# Tuning a nanobody against bacterial dimethylargininase

The target is a bacterial dimethylargininase: MTIAITRKPAESIAKCELTFIDRVAIDYAKAQEQHQAYCEALEACGVKVVRLAAEDDLPDSVFVEDTAIILDEVAIITPMGIASRRPEPARIEPDIKRFRPTLHIELPATIEGGDVMRLGKAIFVSLSTRTNAAGIEALRTLTAPYGYTVTAVTLQDCLHLKSACTALDDQTILLNRAWVDNSLFDGYTLVDVAADEAGAGNVVQANGSILMNSQYPHTAEIIEQEGYRVCTVDTSEFTKAEAAMTCMSLIIEDEKFD

The starting nanobody, numbered sequentially along its chain: QVQLQESGGGLVQPGGSLRLSCAASGLTYSSKYLGWFRQAPGKEREFVAMIRLINGRTDYADSVKGRFTISRDNGKNTVYLQMDSLKPEDTAVYYCAASKYFSGRGRLEEYATSWGQGTQVTVSS

Folding the sequences together gives this model.
């Protein structure tokens, strides 16, 4: 059974103004509606959604992806690369423990889940302002006993690895080639985002379906032509927070519920 | 437990065709891929073709693309390998395998959780 752990957006997300070019205010009521639609789209894909209560003292707490790295054997609780978010992993760890035993990476190592892309037993991880070399080495050490390989990847002109690329399955990577050094993806099938949709490389794969932002219709068509079932949802309020589709869930495949 | 039974091997002339079958039983949630591997005398076992059970997507080794087709019976857990335009280099024991994982990095044997006994394919020159 596929499970998604999600958290309702904090009202404080609507009060935060992020420093970026467009400085667009977030409509909290619309964000709540879009988050509900996101969860319903996951449920339509056959995913069981756990919807955690909002953490109003933590403006970014809806973005649960960054708090943990979910593997088949364990979940790794991550020390966030930015101090304001460091309480978040402790708040969600009890809910993760229902499905996975947990391991911890400790400061001064930092690593955020947005920098970690998994294809089966292969893990790709990027250095970023949020993920440092010590974080990557800690991940490699903790995952090696379970047969995972960890490959460091260099980013080009984007914030996180999963801003540039995500897995469509264990063999196939959706990517923007301009944003990531893709020479390390030899042996994988690569699917390019549409030329006019540079940001479309972030999608959620769950239960054989692909969930993506409705703003990327040309990339959705490309993915469908590759034989995937695509579901779309409008997450435009979270785009204003510099978030994408994978940011709002932790996806767990749990054989005990099958 | 997962059990895999290959059939359809035999002797064929170059340019000929052969269809292998793999009957699978006892598949679990962990059985995400079914596929074919082959081993020629004195060589390492190599990947041939794979099908993802949830959505039917396929993958092939470069050496067989355009000549071999993997397919699945909709009503049964049977996977087929249609082999056309056979060459002497295709001579091998062909194995059916079930796996939880498939990786483009090519450690496929470590990911297979179950193997069939194999069926001999011989392409006489």
């Amino acid at each position: 059974m596929t499970i998604a752990i999600t958290r309702k957006p904090a009202e404080s997300i609507a009060k935060c103004e992020l420093t970026f070019i467009d400085r667009v205010a977030i409509d909290y009521a619309k964000a709540q509606e879009q988050h509900q639609a996101y969860c319903e789209a996951l449920e339509a894909c056959g995913v069981k959604v756990v919807r955690l209560a909002a953490e109003d003292d933590l403006p970014d707490s809806v973005f649960v992806e960054d708090t943990a790295i979910i593997l088949d054997e364990v979940a790794i609780i991550t020390p966030m690369g930015i101090a304001s978010r460091r309480p978040e992993p402790a708040r969600i760890e009890p809910d993760i423990k229902r499905f996975r035993p947990t391991l911890h990476i400790e400061l001064p190592a930092t690593i955020e889940g947005g920098d970690v892309m998994r294809l089966g037993k292969a893990i790709f991880v990027s250095l970023s302002t949020r993920t440092n070399a010590a974080g990557i080495e800690a991940l490699r050490t903790l995952t090696a006993p379970y047969g995972y390989t960890v490959t460091a990847v260099t980013l080009q002109d984007c914030l996180h690895l999963k801003s540039a690329c995500t897995a469509l399955d264990d063999q196939t990577i959706l990517l923007n080639r301009a944003w990531v050094d893709n020479s390390l993806f030899d042996g994988y099938t690569l699917v390019d985002v549409a030329a006019d949709e540079a940001g479309a490389g972030n999608v959620v794969q769950a239960n054989g379906s692909i969930l993506m932002n409705s703003q990327y219709p040309h990339t959705a068509e490309i993915i469908e032509q590759e034989g995937y079932r695509v579901c779309t949802v409008d997450t435009s309020e979270f785009t204003k927070a510099e978030a994408a589709m994978t940011c709002m869930s932790l996806i767990i495949e749990d054989e005990k519920f099958d | 437990q997962v059990q895999l039974q290959e059939s359809g091997g035999g002797l064929v002339q170059p340019g000929g065709s052969l269809r292998l079958s793999c009957a699978a039983s006892g598949l679990t949630y962990s059985s995400k891929y079914l596929g074919w591997f082959r081993q020629a005398p004195g060589k390492e076992r190599e990947f041939v073709a794979m099908i993802r059970l949830i959505n039917g997507r396929t993958d092939y080794a470069d050496s067989v693309k355009g000549r071999f087709t993997i397919s699945r019976d909709n009503g049964k857990n049977t996977v087929y390998l249609q082999m056309d335009s056979l060459k002497p280099e295709d001579t091998a024991v062909y194995y059916c395998a079930a796996s939880k994982y498939f990786s483009g990095r090519g450690r496929l044997e470590e990911y297979a959780t179950s193997w069939g006994q194999g069926t001999q394919v011989t392409v006489s020159s």

Every structure and binding outcome here comes from computer prediction, and none has been measured.

1. If you tried Y29->F/K100->D/G104->N in the binder, what would you anticipate for binding? A predicted decline. In the parent (the best design so far), Y29 of CDR1 rests against the target's E255, while in CDR3, K100 forms a salt bridge with the target's D72 and the G104 backbone hydrogen-bonds to its Q171. The candidate has no reliable docking arrangement. Putting aspartate opposite D72 would turn attraction into repulsion, which makes it a natural suspect, but the three mutations cannot be separated.

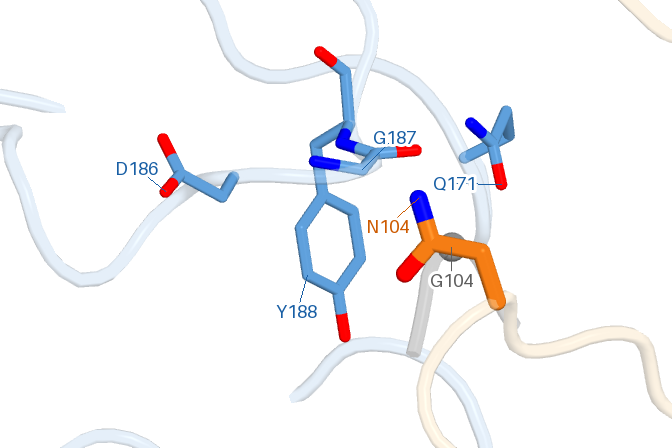
G104->N laid onto the parent's pose near the target's Q171, D186, G187 and Y188, with the old side chain gray, the new one orange and target residues blue. Only one of the repeated predictions is pictured each time, with dashes for its possible hydrogen bonds; the description keeps to bonds found in a majority of the models.

2. Would the F102->Y variant be expected to outcompete the parent for the target? No, plausibly it would lose. The parent's F102, in CDR3, packs against the target's Q171, and with tyrosine there the model cannot place the binder with confidence. The only addition is a hydroxyl at the tip of the ring, so perhaps this spot has little room for a longer side chain.

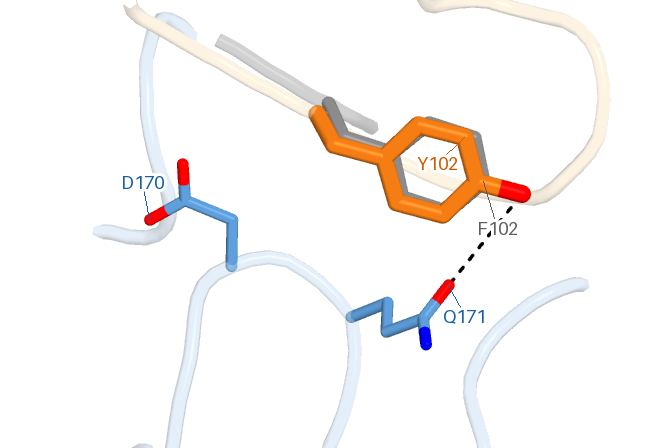
F102->Y beside the target's D170 and Q171.

3. Does Y101->L make the modelled association less stable? Yes, it does. Y101 of CDR3 has two jobs in the parent: it hydrogen-bonds to the target's D72 and packs against D72, G120 and K121. Leucine keeps some hydrophobic bulk but has neither a flat ring nor a polar tip. No dependable complex emerges, suggesting that a greasy side chain alone is not enough here.

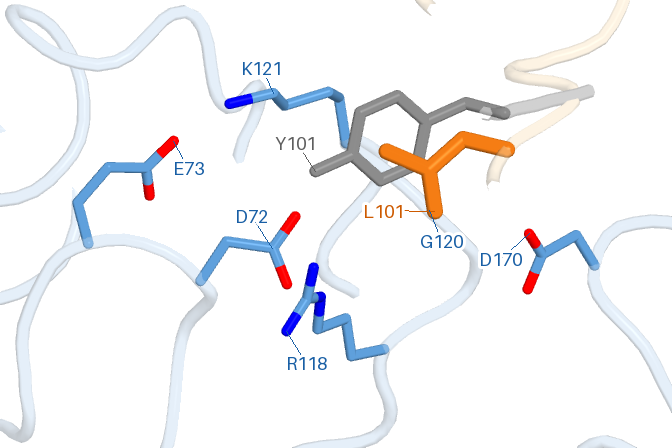
Y101->L among the target's D72, E73, R118, G120, K121 and D170.

4. Does G104->A hurt or help predicted binding? Neither. The parent's glycine hydrogen-bonds to the target's Q171 through its backbone, whereas alanine only grazes Q171 and G187. A methyl group seems to fit at this point in CDR3 without earning anything by itself, so the parent keeps its glycine.

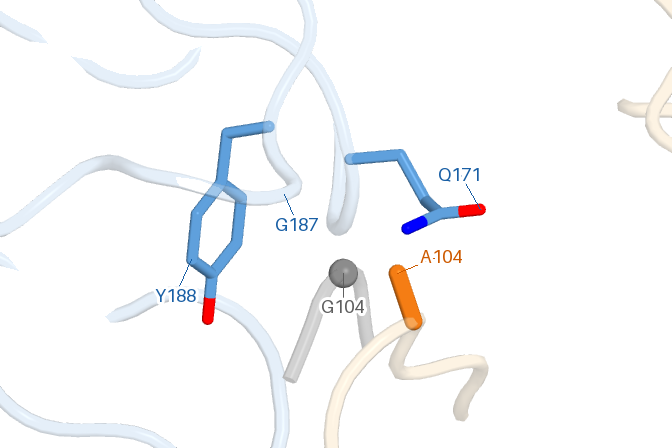
G104->A near the target's Q171, G187 and Y188.

5. How does predicted affinity respond to F102->S? It holds steady. Serine packs against the target's Q171 as phenylalanine does, so the ring appears dispensable. CDR2 rearranges meanwhile: R52 gains a hydrogen bond to the target's T172, I54 leaves its N207, and R57 trades a salt bridge with D169 and a hydrogen bond to Y228 for a salt bridge with E226. The gains and losses may simply cancel, and the mutation is not kept.

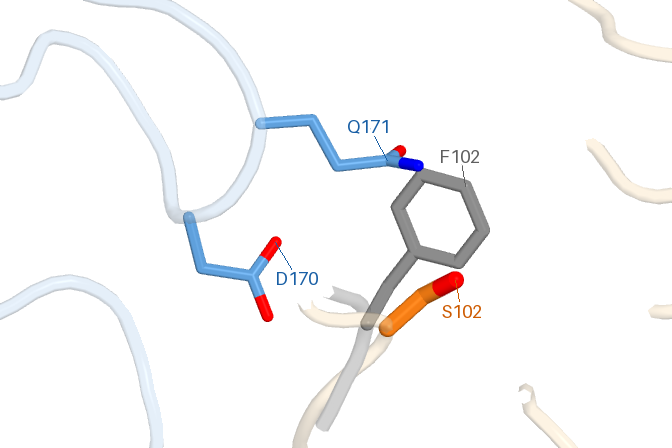
F102->S beside the target's D170 and Q171.

6. What would you expect from Y29->S/Y33->W/G104->N? Weaker predicted binding. Serine removes the ring that the binder's Y29 lays against the target's E255. Tryptophan enlarges Y33, a CDR1 residue that only brushes the target's D170, and asparagine adds a side chain where G104 meets the target's Q171. The model finds no convincing fit. This candidate shares G104->N with the first, which hints at crowding there, though neither tests it alone.

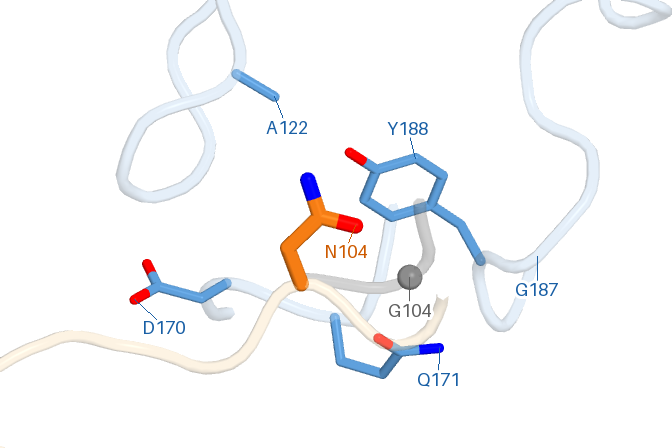
G104->N laid onto the parent's pose, with the target's A122, D170, Q171, G187 and Y188.

7. In a modelled contest for the target, would Y101->H beat the parent? No, it would probably lose. Histidine is aromatic and can hydrogen-bond, so on paper it resembles tyrosine, yet the binder's position becomes uncertain. Its shorter side chain may be unable to reach the target's D72 while also lying against G120 and K121, as the parent's Y101 does.

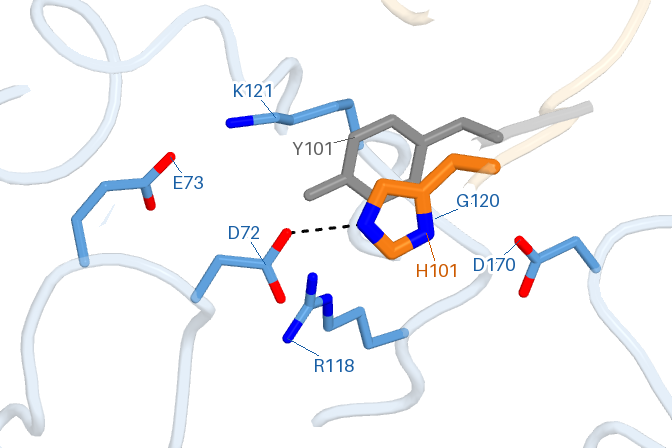
Y101->H with the target's D72, E73, R118, G120, K121 and D170.

8. Does Y101->P destabilize the predicted complex? Yes, the association is computed to be less stable, and no trustworthy binding mode remains. Proline offers neither the hydroxyl that can bond to the target's D72 nor the broad ring that covers its G120 and K121. It also restricts the backbone and lacks an amide hydrogen, so it could distort CDR3 as well.

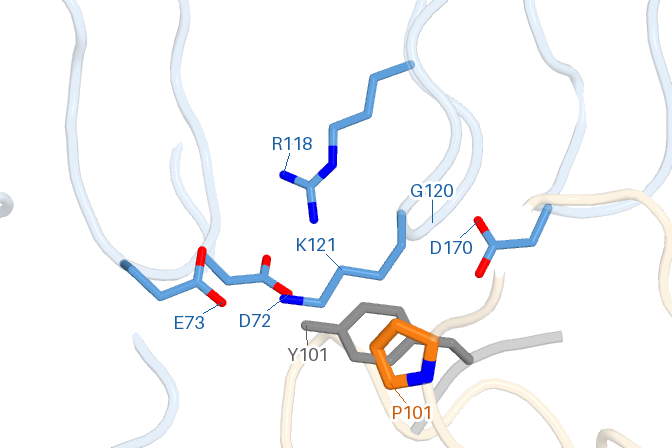
Y101->P facing the target's D72, E73, R118, G120, K121 and D170.

9. Is I54->T/G104->R/Y111->T predicted to hurt or help binding? It hurts. In the parent, I54 of CDR2 packs against the target's N207 and G208, Y111 of CDR3 leans on its K121, and G104 bonds to its Q171. The two threonines reduce the surface available for packing, while arginine puts a long, charged chain where there was only a hydrogen. The candidate fails to dock convincingly, and any of the three could be responsible.

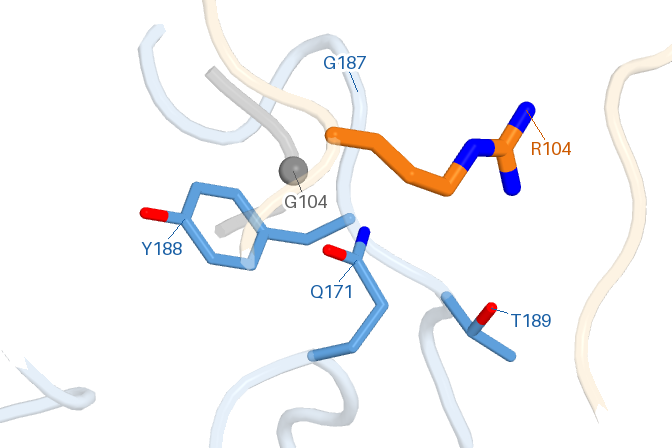
G104->R near the target's Q171, G187, Y188 and T189.

10. What happens to predicted affinity with Y101->W? It falls. Tryptophan supplies plenty of aromatic surface, but it is wider than tyrosine and its hydrogen-bond donor points in a different direction. The model no longer settles on a placement. With leucine, histidine and proline also losing, the likely lesson is that the target's D72, G120 and K121 suit tyrosine's particular pairing of ring and hydroxyl.

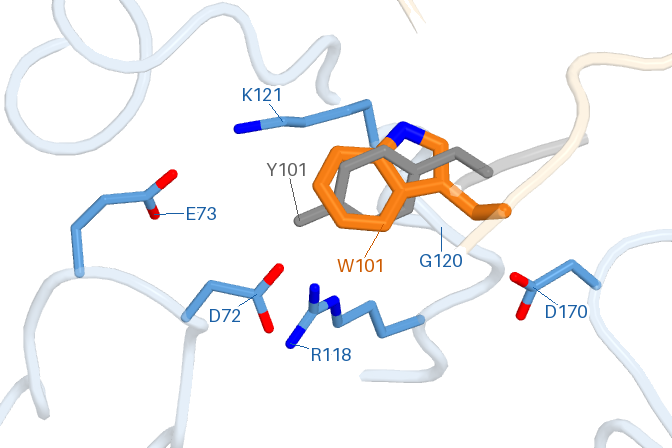
Y101->W among the target's D72, E73, R118, G120, K121 and D170.

11. If you tried L34->M, what outcome would you anticipate? A predicted improvement. Neither leucine nor methionine at this CDR1 position keeps steady contact with the target. The gains appear in CDR3, where R107 now packs against the target's K121 and hydrogen-bonds to the backbones of its K121 and G147. Position 34 usually faces into a nanobody's core, so methionine may alter how the loops are supported, though the contacts do not reveal how. This candidate becomes the parent.

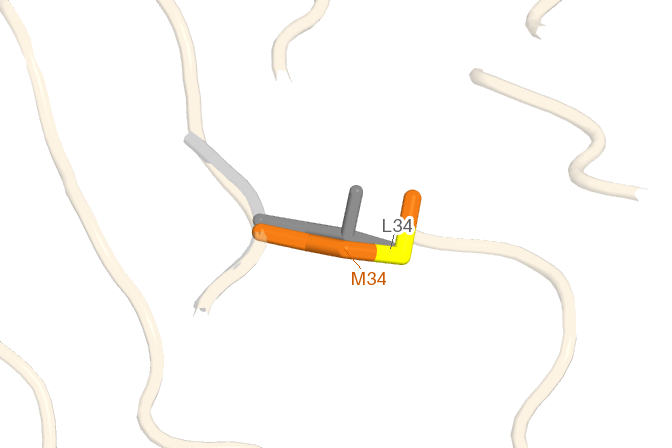
L34->M, with no target residue close enough to be drawn.

12. Would I54->V be expected to outcompete the new parent? Plausibly not; they look evenly matched. Isoleucine touches the target's N207 and G208, while valine, one carbon smaller, retains only G208. Elsewhere, the binder's R105 picks up packing against the target's G187. A small trim that preserves the hydrophobic character seems tolerable here, but with no clear benefit, isoleucine stays.

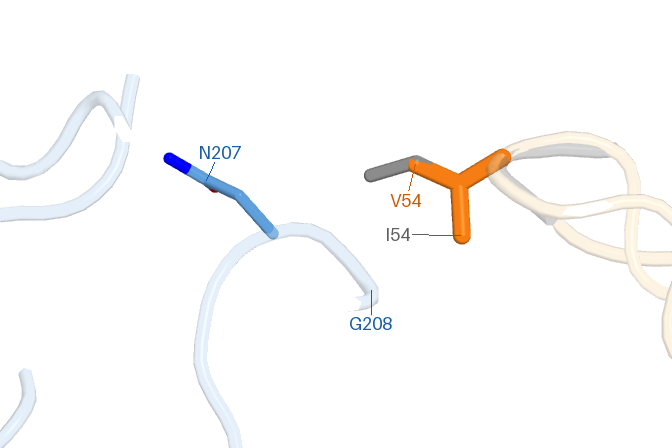
I54->V beside the target's N207 and G208.

13. Does R52->K/F102->T/G104->A make the modelled association less stable? No, it becomes far more stable. In CDR2, R52 only packs against the target's D169, whereas K52 also forms a salt bridge with it, hydrogen-bonds to T172 and packs against Q171. In the current parent, the backbones of F102 and G104 bond to the target's Q171 and D170, respectively. These partners now swap: T102 bonds to D170 and still packs against Q171, while A104 bonds to Q171 and nestles against the target's G187 and Y188.

The binder as a whole shifts. Its Y33 gains a hydrogen bond to the target's D170 backbone and its I54 gains packing against Q205 and Y228, while its R57 gives up links to D169, T172 and Y228. Smaller side chains at 52 and 102 may let the binder sit more snugly around the target's D169 to T172. No single mutation can claim the credit, and G104->A alone made little difference in the earlier parent. All three are carried forward with L34->M.

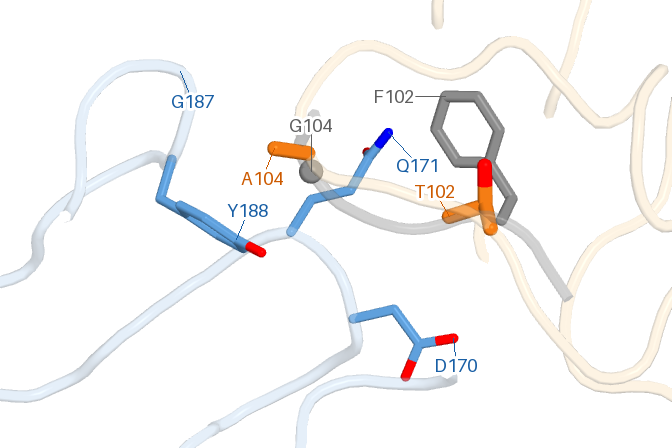
G104->A and F102->T with the target's D170, Q171, G187 and Y188.

14. Does Y33->K/Y101->E/A104->Y hurt or help predicted binding? It hurts badly. The parent's Y33 now packs against the target's D170 and hydrogen-bonds to both its side chain and its backbone, an arrangement a flexible lysine may struggle to copy. Glutamate at 101 replaces the tyrosine bonded to the target's D72 with a like charge, and tyrosine at 104 brings a large ring to where a methyl meets its G187 and Y188. No credible complex results, and the blame cannot be apportioned.

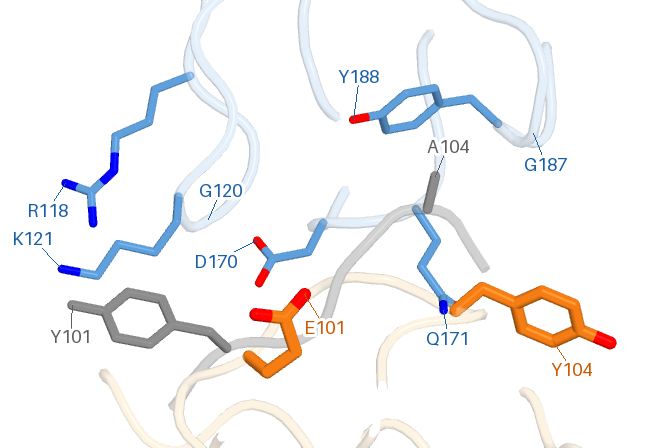
Y101->E and A104->Y laid onto the parent's pose, near the target's R118, G120, K121, D170, Q171, G187 and Y188.

15. How does predicted affinity change with K52->L/T102->R/A104->H? It drops sharply, and the binder's placement becomes unreliable. Leucine cannot make K52's salt bridge with the target's D169 or its hydrogen bond to T172. Arginine and histidine add bulk where T102 and A104 hold their backbones close to the target's D170 and Q171. Lost charge pairing and crowding are both plausible causes, but this candidate cannot distinguish them.

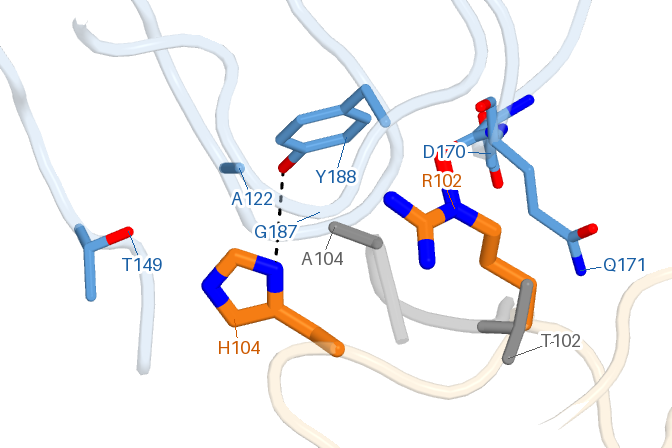
T102->R and A104->H near the target's A122, T149, D170, Q171, G187 and Y188.

16. What would you anticipate from Y33->N/R105->P/Y111->S? A steep decline in predicted binding. Asparagine has less reach than the Y33 that grips the target's D170. Proline removes the salt bridge from R105, in CDR3, to the target's D186, and serine lacks the ring that Y111 rests on its K121. The model cannot dock this candidate with any assurance. Three separate contact points change at once, so their individual worth stays unknown.

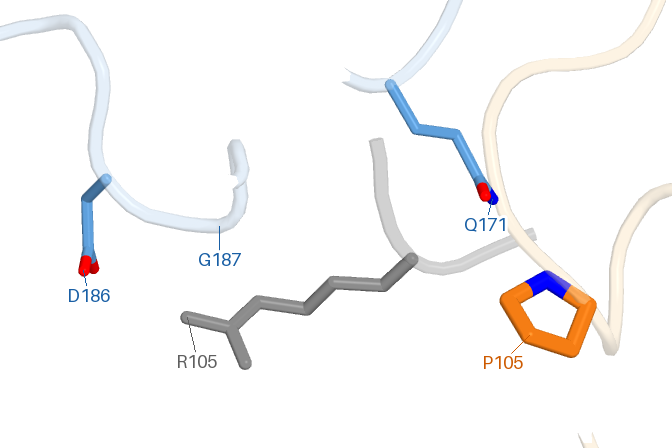
R105->P laid onto the parent's pose beside the target's Q171, D186 and G187.

The best design overall is candidate 13, which carries L34->M/R52->K/F102->T/G104->A and is predicted to bind far better than the start, with a confidently modelled interface: QVQLQESGGGLVQPGGSLRLSCAASGLTYSSKYMGWFRQAPGKEREFVAMIKLINGRTDYADSVKGRFTISRDNGKNTVYLQMDSLKPEDTAVYYCAASKYTSARGRLEEYATSWGQGTQVTVSS

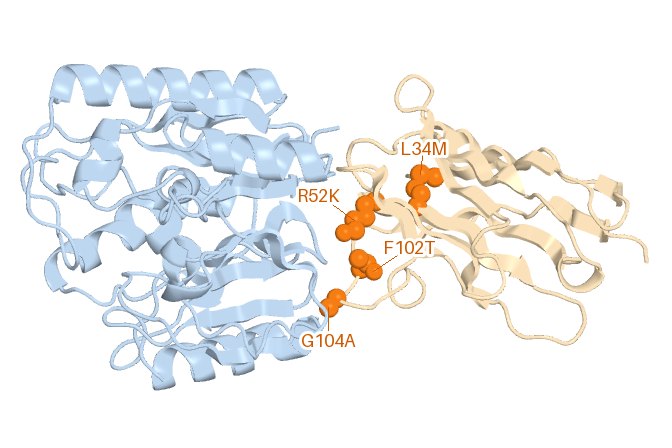
The whole final complex, with the target pale blue, the binder pale orange and the side chains that differ from the start as orange spheres.

The predictions favor a binder that closely surrounds the target's D169 to T172. In the best design, Y33 holds the target's D170, K52 engages D169 and T172, and the backbones of binder residues 102, 103, 104 and 106 hydrogen-bond to D170 or Q171. Compact side chains suit this part of CDR3, with threonine at 102 and alanine at 104. Tyrosine or arginine at 102, and anything larger than alanine at 104, appear only in losing candidates, though mostly alongside other mutations.

The clearest preference is for tyrosine at binder position 101, against the target's D72, G120 and K121, where every substitute tested alone lowers predicted binding. Methionine is favored over leucine at 34, apparently through an indirect effect. At 54, a branched hydrophobic side chain suits the patch around the target's G208, and Y111 adds packing against its K121.

The modelled interface also pairs positive binder residues with target acids: K32 with E253, K52 with D169, R57 with E226, K100 with D72 and R105 with D186. These pairs are not tested by single mutations, but the predictions on the whole favor preserving them, keeping negative charge away from the target's D72, and avoiding extra bulk beside its Q171.